# Fitting a minibinder to a DUF5318 protein

The surface this binder covers, on a DUF5318 domain-containing protein, is a patch of strands rich in aromatic and aliphatic side chains. A glycine-rich loop and several charged residues border it.

Target sequence: MPYHPGLASEDAEAGFGEVDYRLQRRRLLRDIERGIVNRDEACEIHPELLRVARNAAPHMGGSCPLCNEDELRLVAYVFGPRLGPGGKCVVSDHELQRIGRRQGHFVSYEVEVCTKCRWNYLLRRYPLH

Starting binder sequence: RRIKKAKKIAEKIYEKNGGNAEEDFDEALEEFQKEMSELEKVSNSEIVEFIVLLFYYFSKKKK

Folding the sequences together gives this model.
């Protein structure tokens, strides 16, 4: 099997305060394809996450891994000082960059959402600094 | 079933932390994962649900 450890090597740079879920995502999708994990379970979504994905979040490019529609959206939840007691839902890369320039420790959680089939997955957790 | 338990655990953690996720979110998430992972693992979808529940719960609550 032509396993390429370069994928793990590239993820090594993400290990400094960053968690990248791409390998887990790949395994989950494989398990769904094989019937080990129920597809409906992967499409359970909080109504408010779906609402913000549909109404405000930008397309992230690429197709949904379950339904193959070009409907993936990117929603970020950022936590840290000045953002309010529950953090901030950020759907603009510009605002995310603005937050990253402020004094304090900020952590971003990036979630992809398919607005067609409701696939949703936490892609990355990373500090903004 | 786990969703209802997840909501209960999230509410407990929110109250324990005095309603201040800004400084202690990573600690709160670790505590959530520990309480949910009686089976040793918390799924990606459960982490998403915790994040969204805490955000939505905190942003709607008043003192």
């Amino acid at each position: 099997m032509p396993y390429h450890p370069g994928l793990a090597s590239e993820d090594a740079e993400a290990g400094f305060g960053e968690v990248d879920y791409r390998l887990q995502r790949r395994r989950l999708l494989r398990d769904i394809e094989r019937g080990i994990v129920n597809r409906d379970e992967a499409c359970e979504i909080h109504p408010e996450l779906l609402r913000v994905a549909r109404n405000a979040a930008p397309h992230m490019g690429g197709s949904c891994p379950l339904c193959n529609e070009d409907e993936l959206r990117l929603v970020a939840y950022v936590f840290g000082p000045r953002l309010g007691p529950g953090g901030k839902c950020v759907v603009s890369d510009h605002e995310l960059q603005r937050i990253g320039r402020r004094q304090g420790h900020f952590v971003s959680y990036e979630v992809e959402v398919c607005t067609k089939c409701r696939w949703n997955y936490l892609l990355r957790r990373y500090p903004l600094h | 079933r786990r969703i209802k338990k997840a909501k209960k655990i999230a509410e407990k953690i929110y109250e324990k932390n005095g309603g201040n996720a800004e400084e202690d979110f990573d600690e709160a998430l670790e505590e959530f994962q520990k309480e949910m992972s009686e089976l040793e693992k918390v799924s990606n979808s459960e982490i998403v649900e915790f994040i969204v529940l805490l955000f939505y719960y905190f942003s709607k609550k008043k003192k």

The 63-residue binder lays its third helix across target Y77, F79, Y109 and L122, while its second helix meets target F79, Y109 and R125. All structures and outcomes here are a model's predictions, plausible but untested by experiment.

Each design is compared with the baseline, the best design so far. Residues belong to the binder unless marked as the target's.

## The strands and the glycine-rich loop

D26→N/N44→A/F55→L is a poorer predicted binder than the starting design. Originally, D26 forms a salt bridge with target R125, N44 hydrogen-bonds to the backbone of target L122, and F55 rests against target Y77 and G87 through C89. The changes remove a charge, an amide and a ring. The model cannot place this binder reliably, and no single change can be blamed.

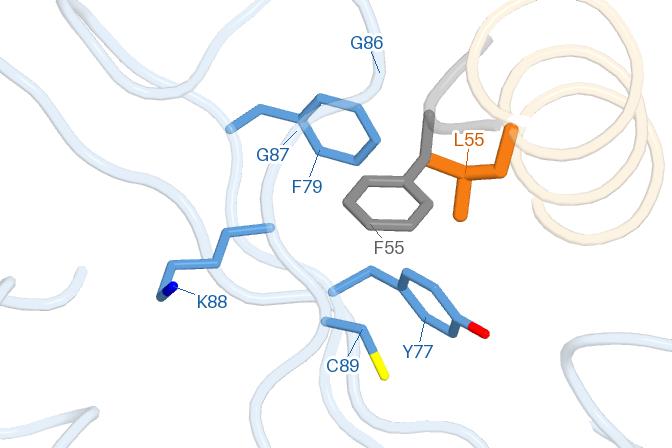
F55→L near target Y77, G87, K88 and C89, with the old side chain gray, the new one orange and target residues blue. The close-ups each come from a single predicted structure, whose polar contacts are dashed; the description keeps to bonds found in a majority of the models.

E22→N leaves predicted binding about the same and is not kept. This loop residue retains its hydrogen bond to the backbone of target G84 and adds one to target G80. Meanwhile V52 loses target Y77 and L53 loses target H46, so gains and losses may cancel.

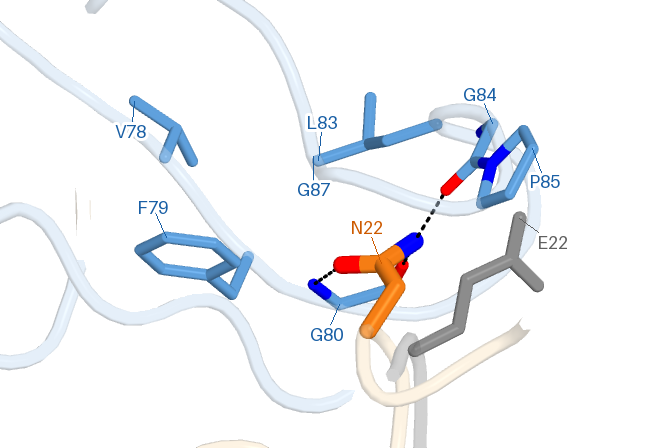
E22→N beside target F79, G80, G84 and P85.

N44→L is predicted to weaken binding. In the third helix, the asparagine lies against target Y121 and L122 and bonds to the latter's backbone. Leucine is similar in size but has no amide, and no dependable binding position emerges, suggesting that this spot needs the hydrogen bond.

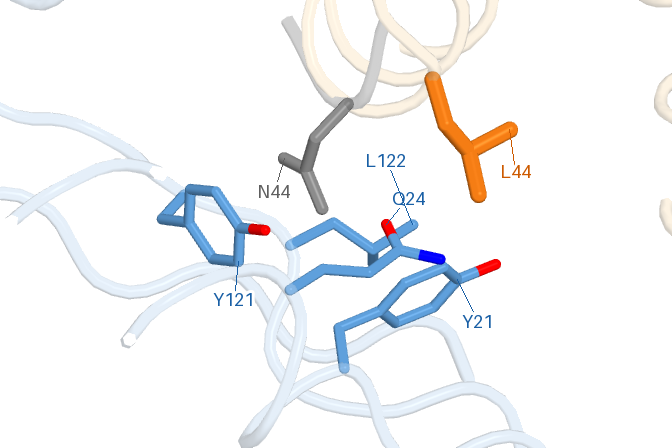
N44→L, laid onto the earlier design's pose, near target Q24, Y121 and L122.

## The charged edges and the strands between them

With Y56→V, predicted binding is stronger, and this becomes the baseline. Both side chains touch target E48 from the third helix, so the contacts do not explain the gain. A compact residue may simply fit there more easily.

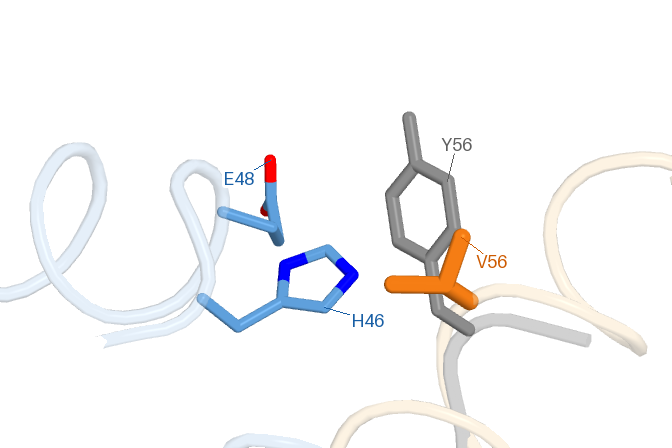
Y56→V next to target H46 and E48.

E23→V/D26→E/F55→S makes little difference to predicted binding, so the baseline stands. The longer E26 keeps the salt bridge to target R125 and adds a hydrogen bond to target Y109, which D26 lacks in this baseline. S55 still meets target Y77 but loses target G87 through C89, possibly offsetting that gain. Neither residue at 23 makes steady contact.

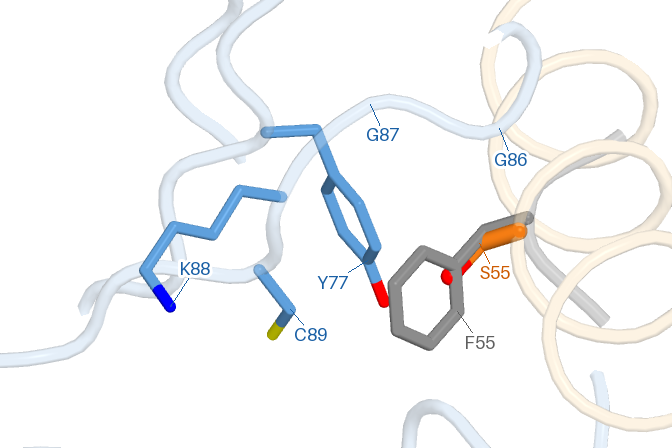
F55→S beside target Y77, G87, K88 and C89.

L29→W/N44→W is a much poorer predicted binder. In the baseline, L29 leans on target Y109 from the second helix, and N44 bonds to the backbone of target L122. With two tryptophans, the binder's placement becomes uncertain. Crowding and the missing amide are both plausible causes.

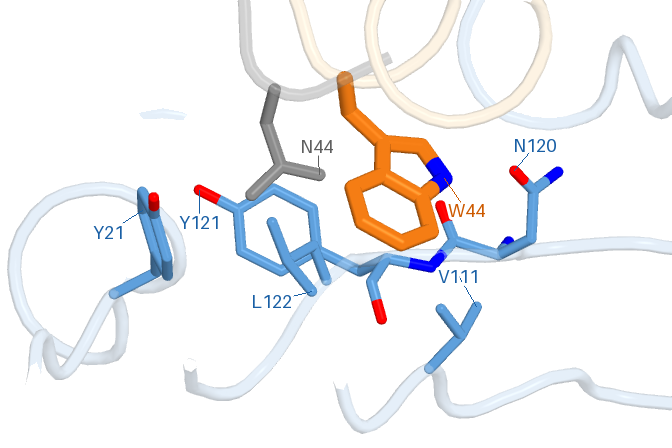
N44→W, overlaid on the earlier design's pose, among target Y21, Y121 and L122.

I3→K/A28→L/S43→T is predicted to strengthen binding greatly, and all three changes carry forward. In the first helix, I3 only grazes target E44, whereas the positively charged K3 forms a salt bridge with it. Positions 28 and 43 have no steady target contact before or after. The bridge is an appealing explanation, but the other changes could contribute through the binder's own fold.

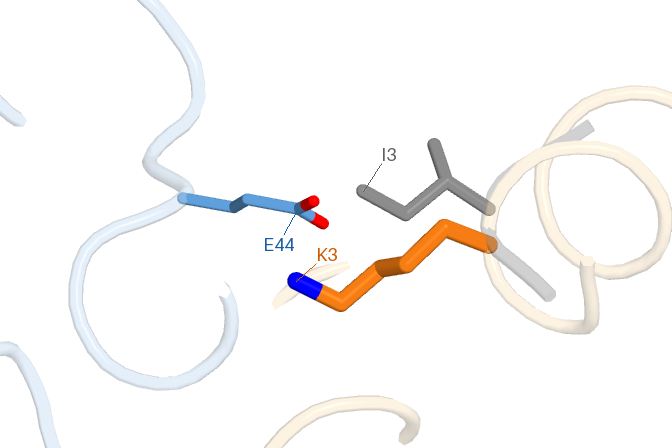
I3→K beside target E44.

Predicted binding is far weaker with L28→F/V52→F. V52 sits against target H46, L49 and Y77, while L28 has no lasting target partner. The model finds no convincing arrangement with the phenylalanines. A ring may be too large at 52, or may disturb the second helix at 28.

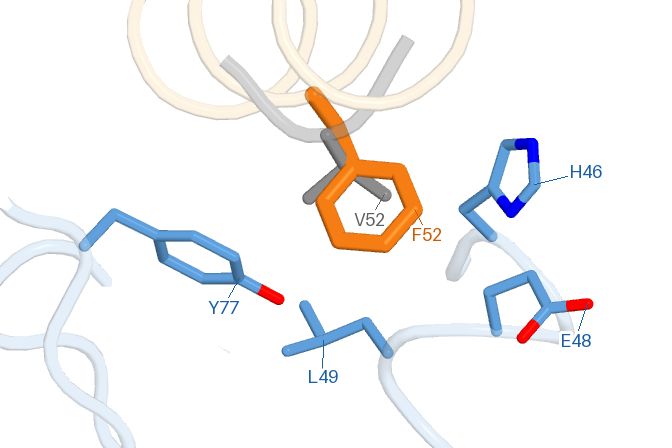
V52→F among target H46, E48, L49 and Y77.

L29→M/V56→L gives a poorer predicted binder. M29 settles against target Y109, which L29 only brushes in this baseline, and L56 meets target E48 just as valine does. The contacts offer no clear cause, though the result fits a preference for compactness at 56.

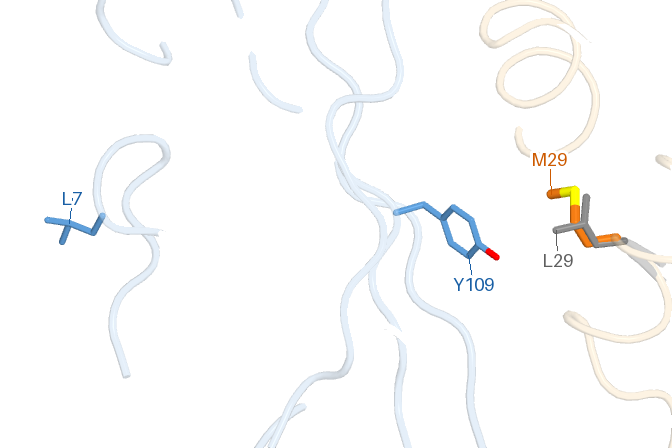
L29→M near target L7 and Y109.

K41→L/L53→K is predicted to weaken binding. Loop position 41 has no steady partner either way, and K53 keeps leucine's contact with target H46. L29 and L54 even gain contacts with target Y109 and G86, respectively. A charge beside the histidine may be unwelcome, but the contacts leave the cause open.

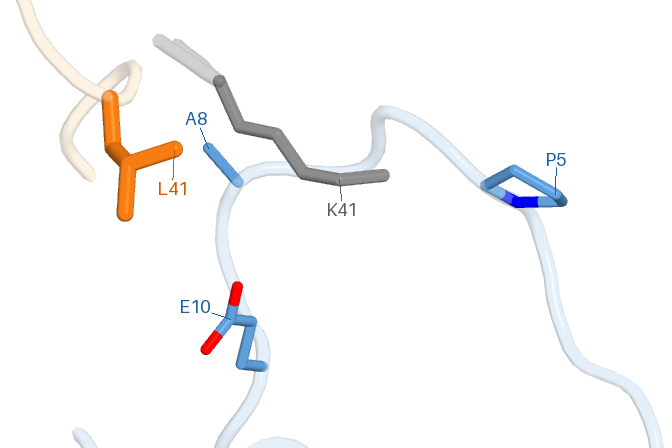
K41→L with target P5, A8 and E10.

## The aromatic patch and its neighboring backbone

For F25→Y/K41→W, predicted binding is much weaker. Y25 lies against target F79 and Y109 from the second helix, as F25 does, and position 41 still makes no steady contact. The contacts do not account for the drop, although burying tyrosine's hydroxyl without a partner could be costly.

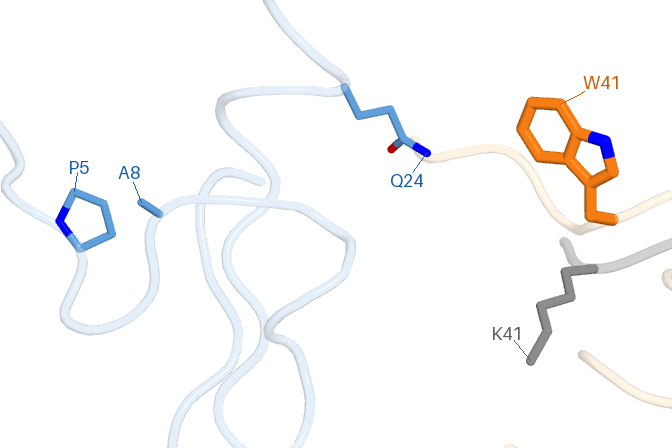
K41→W with target P5, A8 and Q24.

F25→Y/F55→D is a far poorer predicted binder. The binder shifts: position 25 trades target Y109 for target P85, position 55 retains only target Y77, and L53 leaves target H46. Putting a hydroxyl and a negative charge where two nonpolar rings sat may disrupt the packing, but their effects cannot be separated.

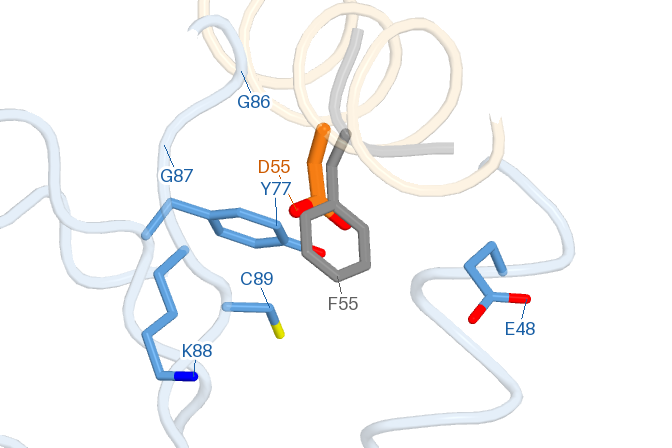
F55→D near target E48, Y77, G86 and G87.

F25→I/I47→S/F58→V is predicted to weaken binding sharply. I25 still reaches target F79 and Y109, and V58 still reaches target P85 and G86. S47 exchanges packing against target L122 for a hydrogen bond to the backbone of target G6. All three side chains shrink, so lost nonpolar surface is a likely cost.

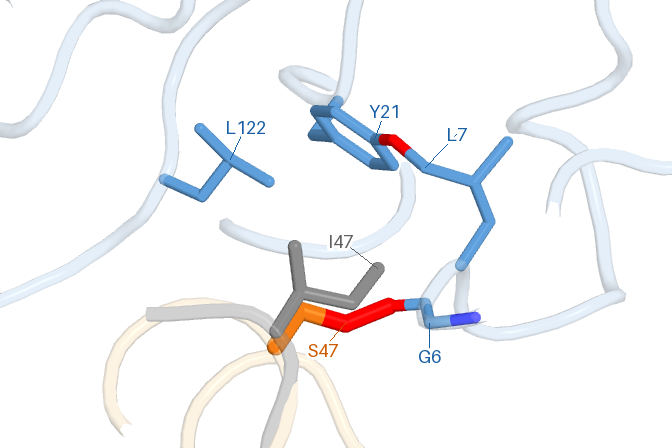
I47→S near target G6, L7, Y21 and L122.

G18→K/F55→N is a better predicted binder and becomes the baseline. N55 gives up the ring's broader packing but stays against target Y77 and hydrogen-bonds to the backbone of target G86 and G87. Glycine leaves its backbone accessible, which may suit a neutral amide; serine and aspartate at 55 show no such bonds. Loop position 18 has no steady contact in either form, yet its change may also contribute.

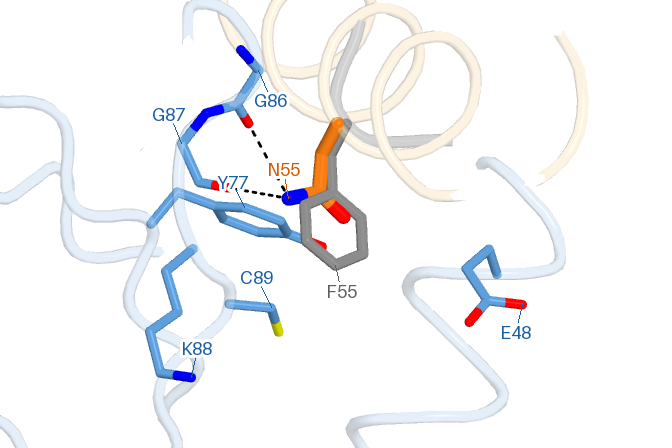
F55→N beside target Y77, G86 and G87.

With L54→R/V56→K, predicted binding is much weaker. Where L54 only skims the glycine-rich loop, R54 contacts target F79 and P85 and bonds to the proline's backbone. K56 adds a salt bridge to the existing contact with target E48. However, N55 loses its bond to target G87. That loss, or the cost of shielding two long, charged side chains from water, may outweigh the new contacts.

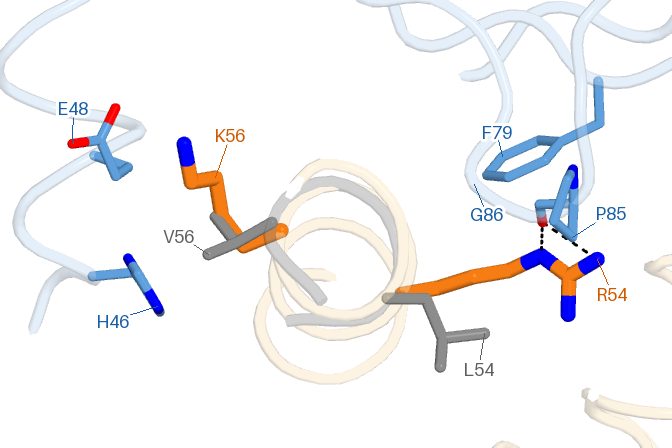
L54→R/V56→K near target E48, F79 and P85.

## Around the target's N-terminal loop

R1→S/D26→E is predicted to strengthen binding, and both changes join the baseline. D26 offers only the salt bridge to target R125. Glutamate, one carbon longer, keeps it, touches target P5 and Y109, and hydrogen-bonds to that tyrosine. N44 also gains a bond to target Q24. Position 1 has no steady contact before or after, so the extra reach is the likelier cause, though D26→E is never tested alone.

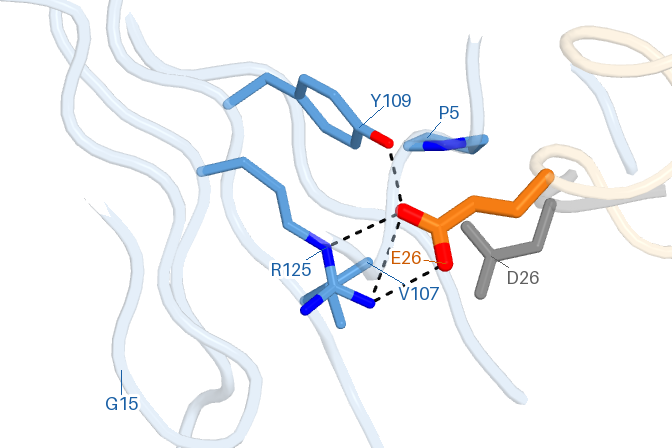
D26→E among target P5, Y109 and R125.

A21→G/E23→D/I47→F yields a poorer predicted binder. G21 loses alanine's light touch on target G84 and P85, and the shorter D23 scarcely reaches target P85, against which E23 now rests. F47 keeps isoleucine's contact with target L122. Elsewhere, E26 stops packing against target Y109 and N44 loses its bond to target Q24, suggesting a general loosening.

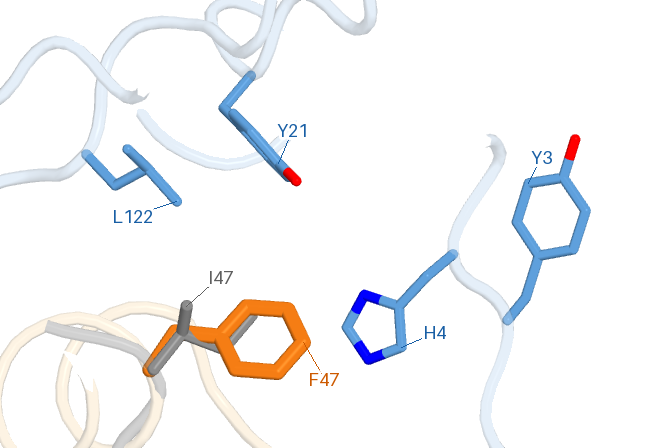
I47→F near target Y3, H4, Y21 and L122.

Predicted binding is weaker with Q33→E/L54→M. Position 33, in the second helix, makes no steady target contact in either form, and methionine at 54 grazes target G86 just as leucine does. The contacts leave this result unexplained.

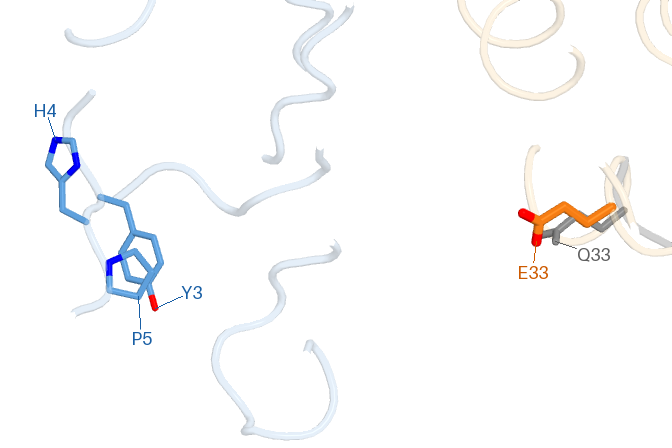
Q33→E with target Y3, H4 and P5.

## The whole interface

The best design carries R1→S/I3→K/G18→K/D26→E/A28→L/S43→T/F55→N/Y56→V. It is a far better predicted binder than the start, and its interface is modelled with confidence.

Final binder sequence: SRKKKAKKIAEKIYEKNKGNAEEDFEELLEEFQKEMSELEKVTNSEIVEFIVLLNVYFSKKKK

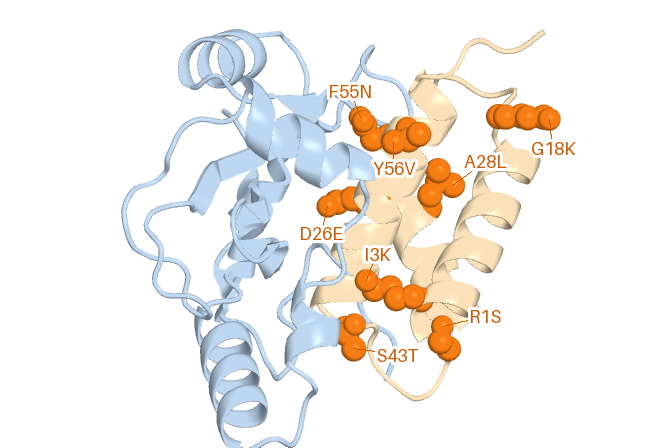
The final complex, with the target pale blue, the binder pale orange and side chains that differ from the start as orange spheres.

The predictions favor a nonpolar center: F25 and I51 on the target's aromatic patch, I47 and V48 on target L122, V52 and L53 by target H46, and F58 on target P85 and G86. These positions are never varied alone, and 48 and 51 not at all, so their exact needs remain inferred.

Around that center, the predictions favor polar side chains matched to specific partners: lysine at 3 for target E44, glutamate at 26 for target Y109 and R125, and asparagines at 44 and 55 for the target's backbone. Single changes support asparagine over leucine at 44 and compact valine over tyrosine at 56, while the other preferences come from combined changes.

The predictions argue against giving up the amide at 44 and, less directly, against replacing F25, enlarging V52, or placing charges at 53 through 56, even where a new salt bridge can form.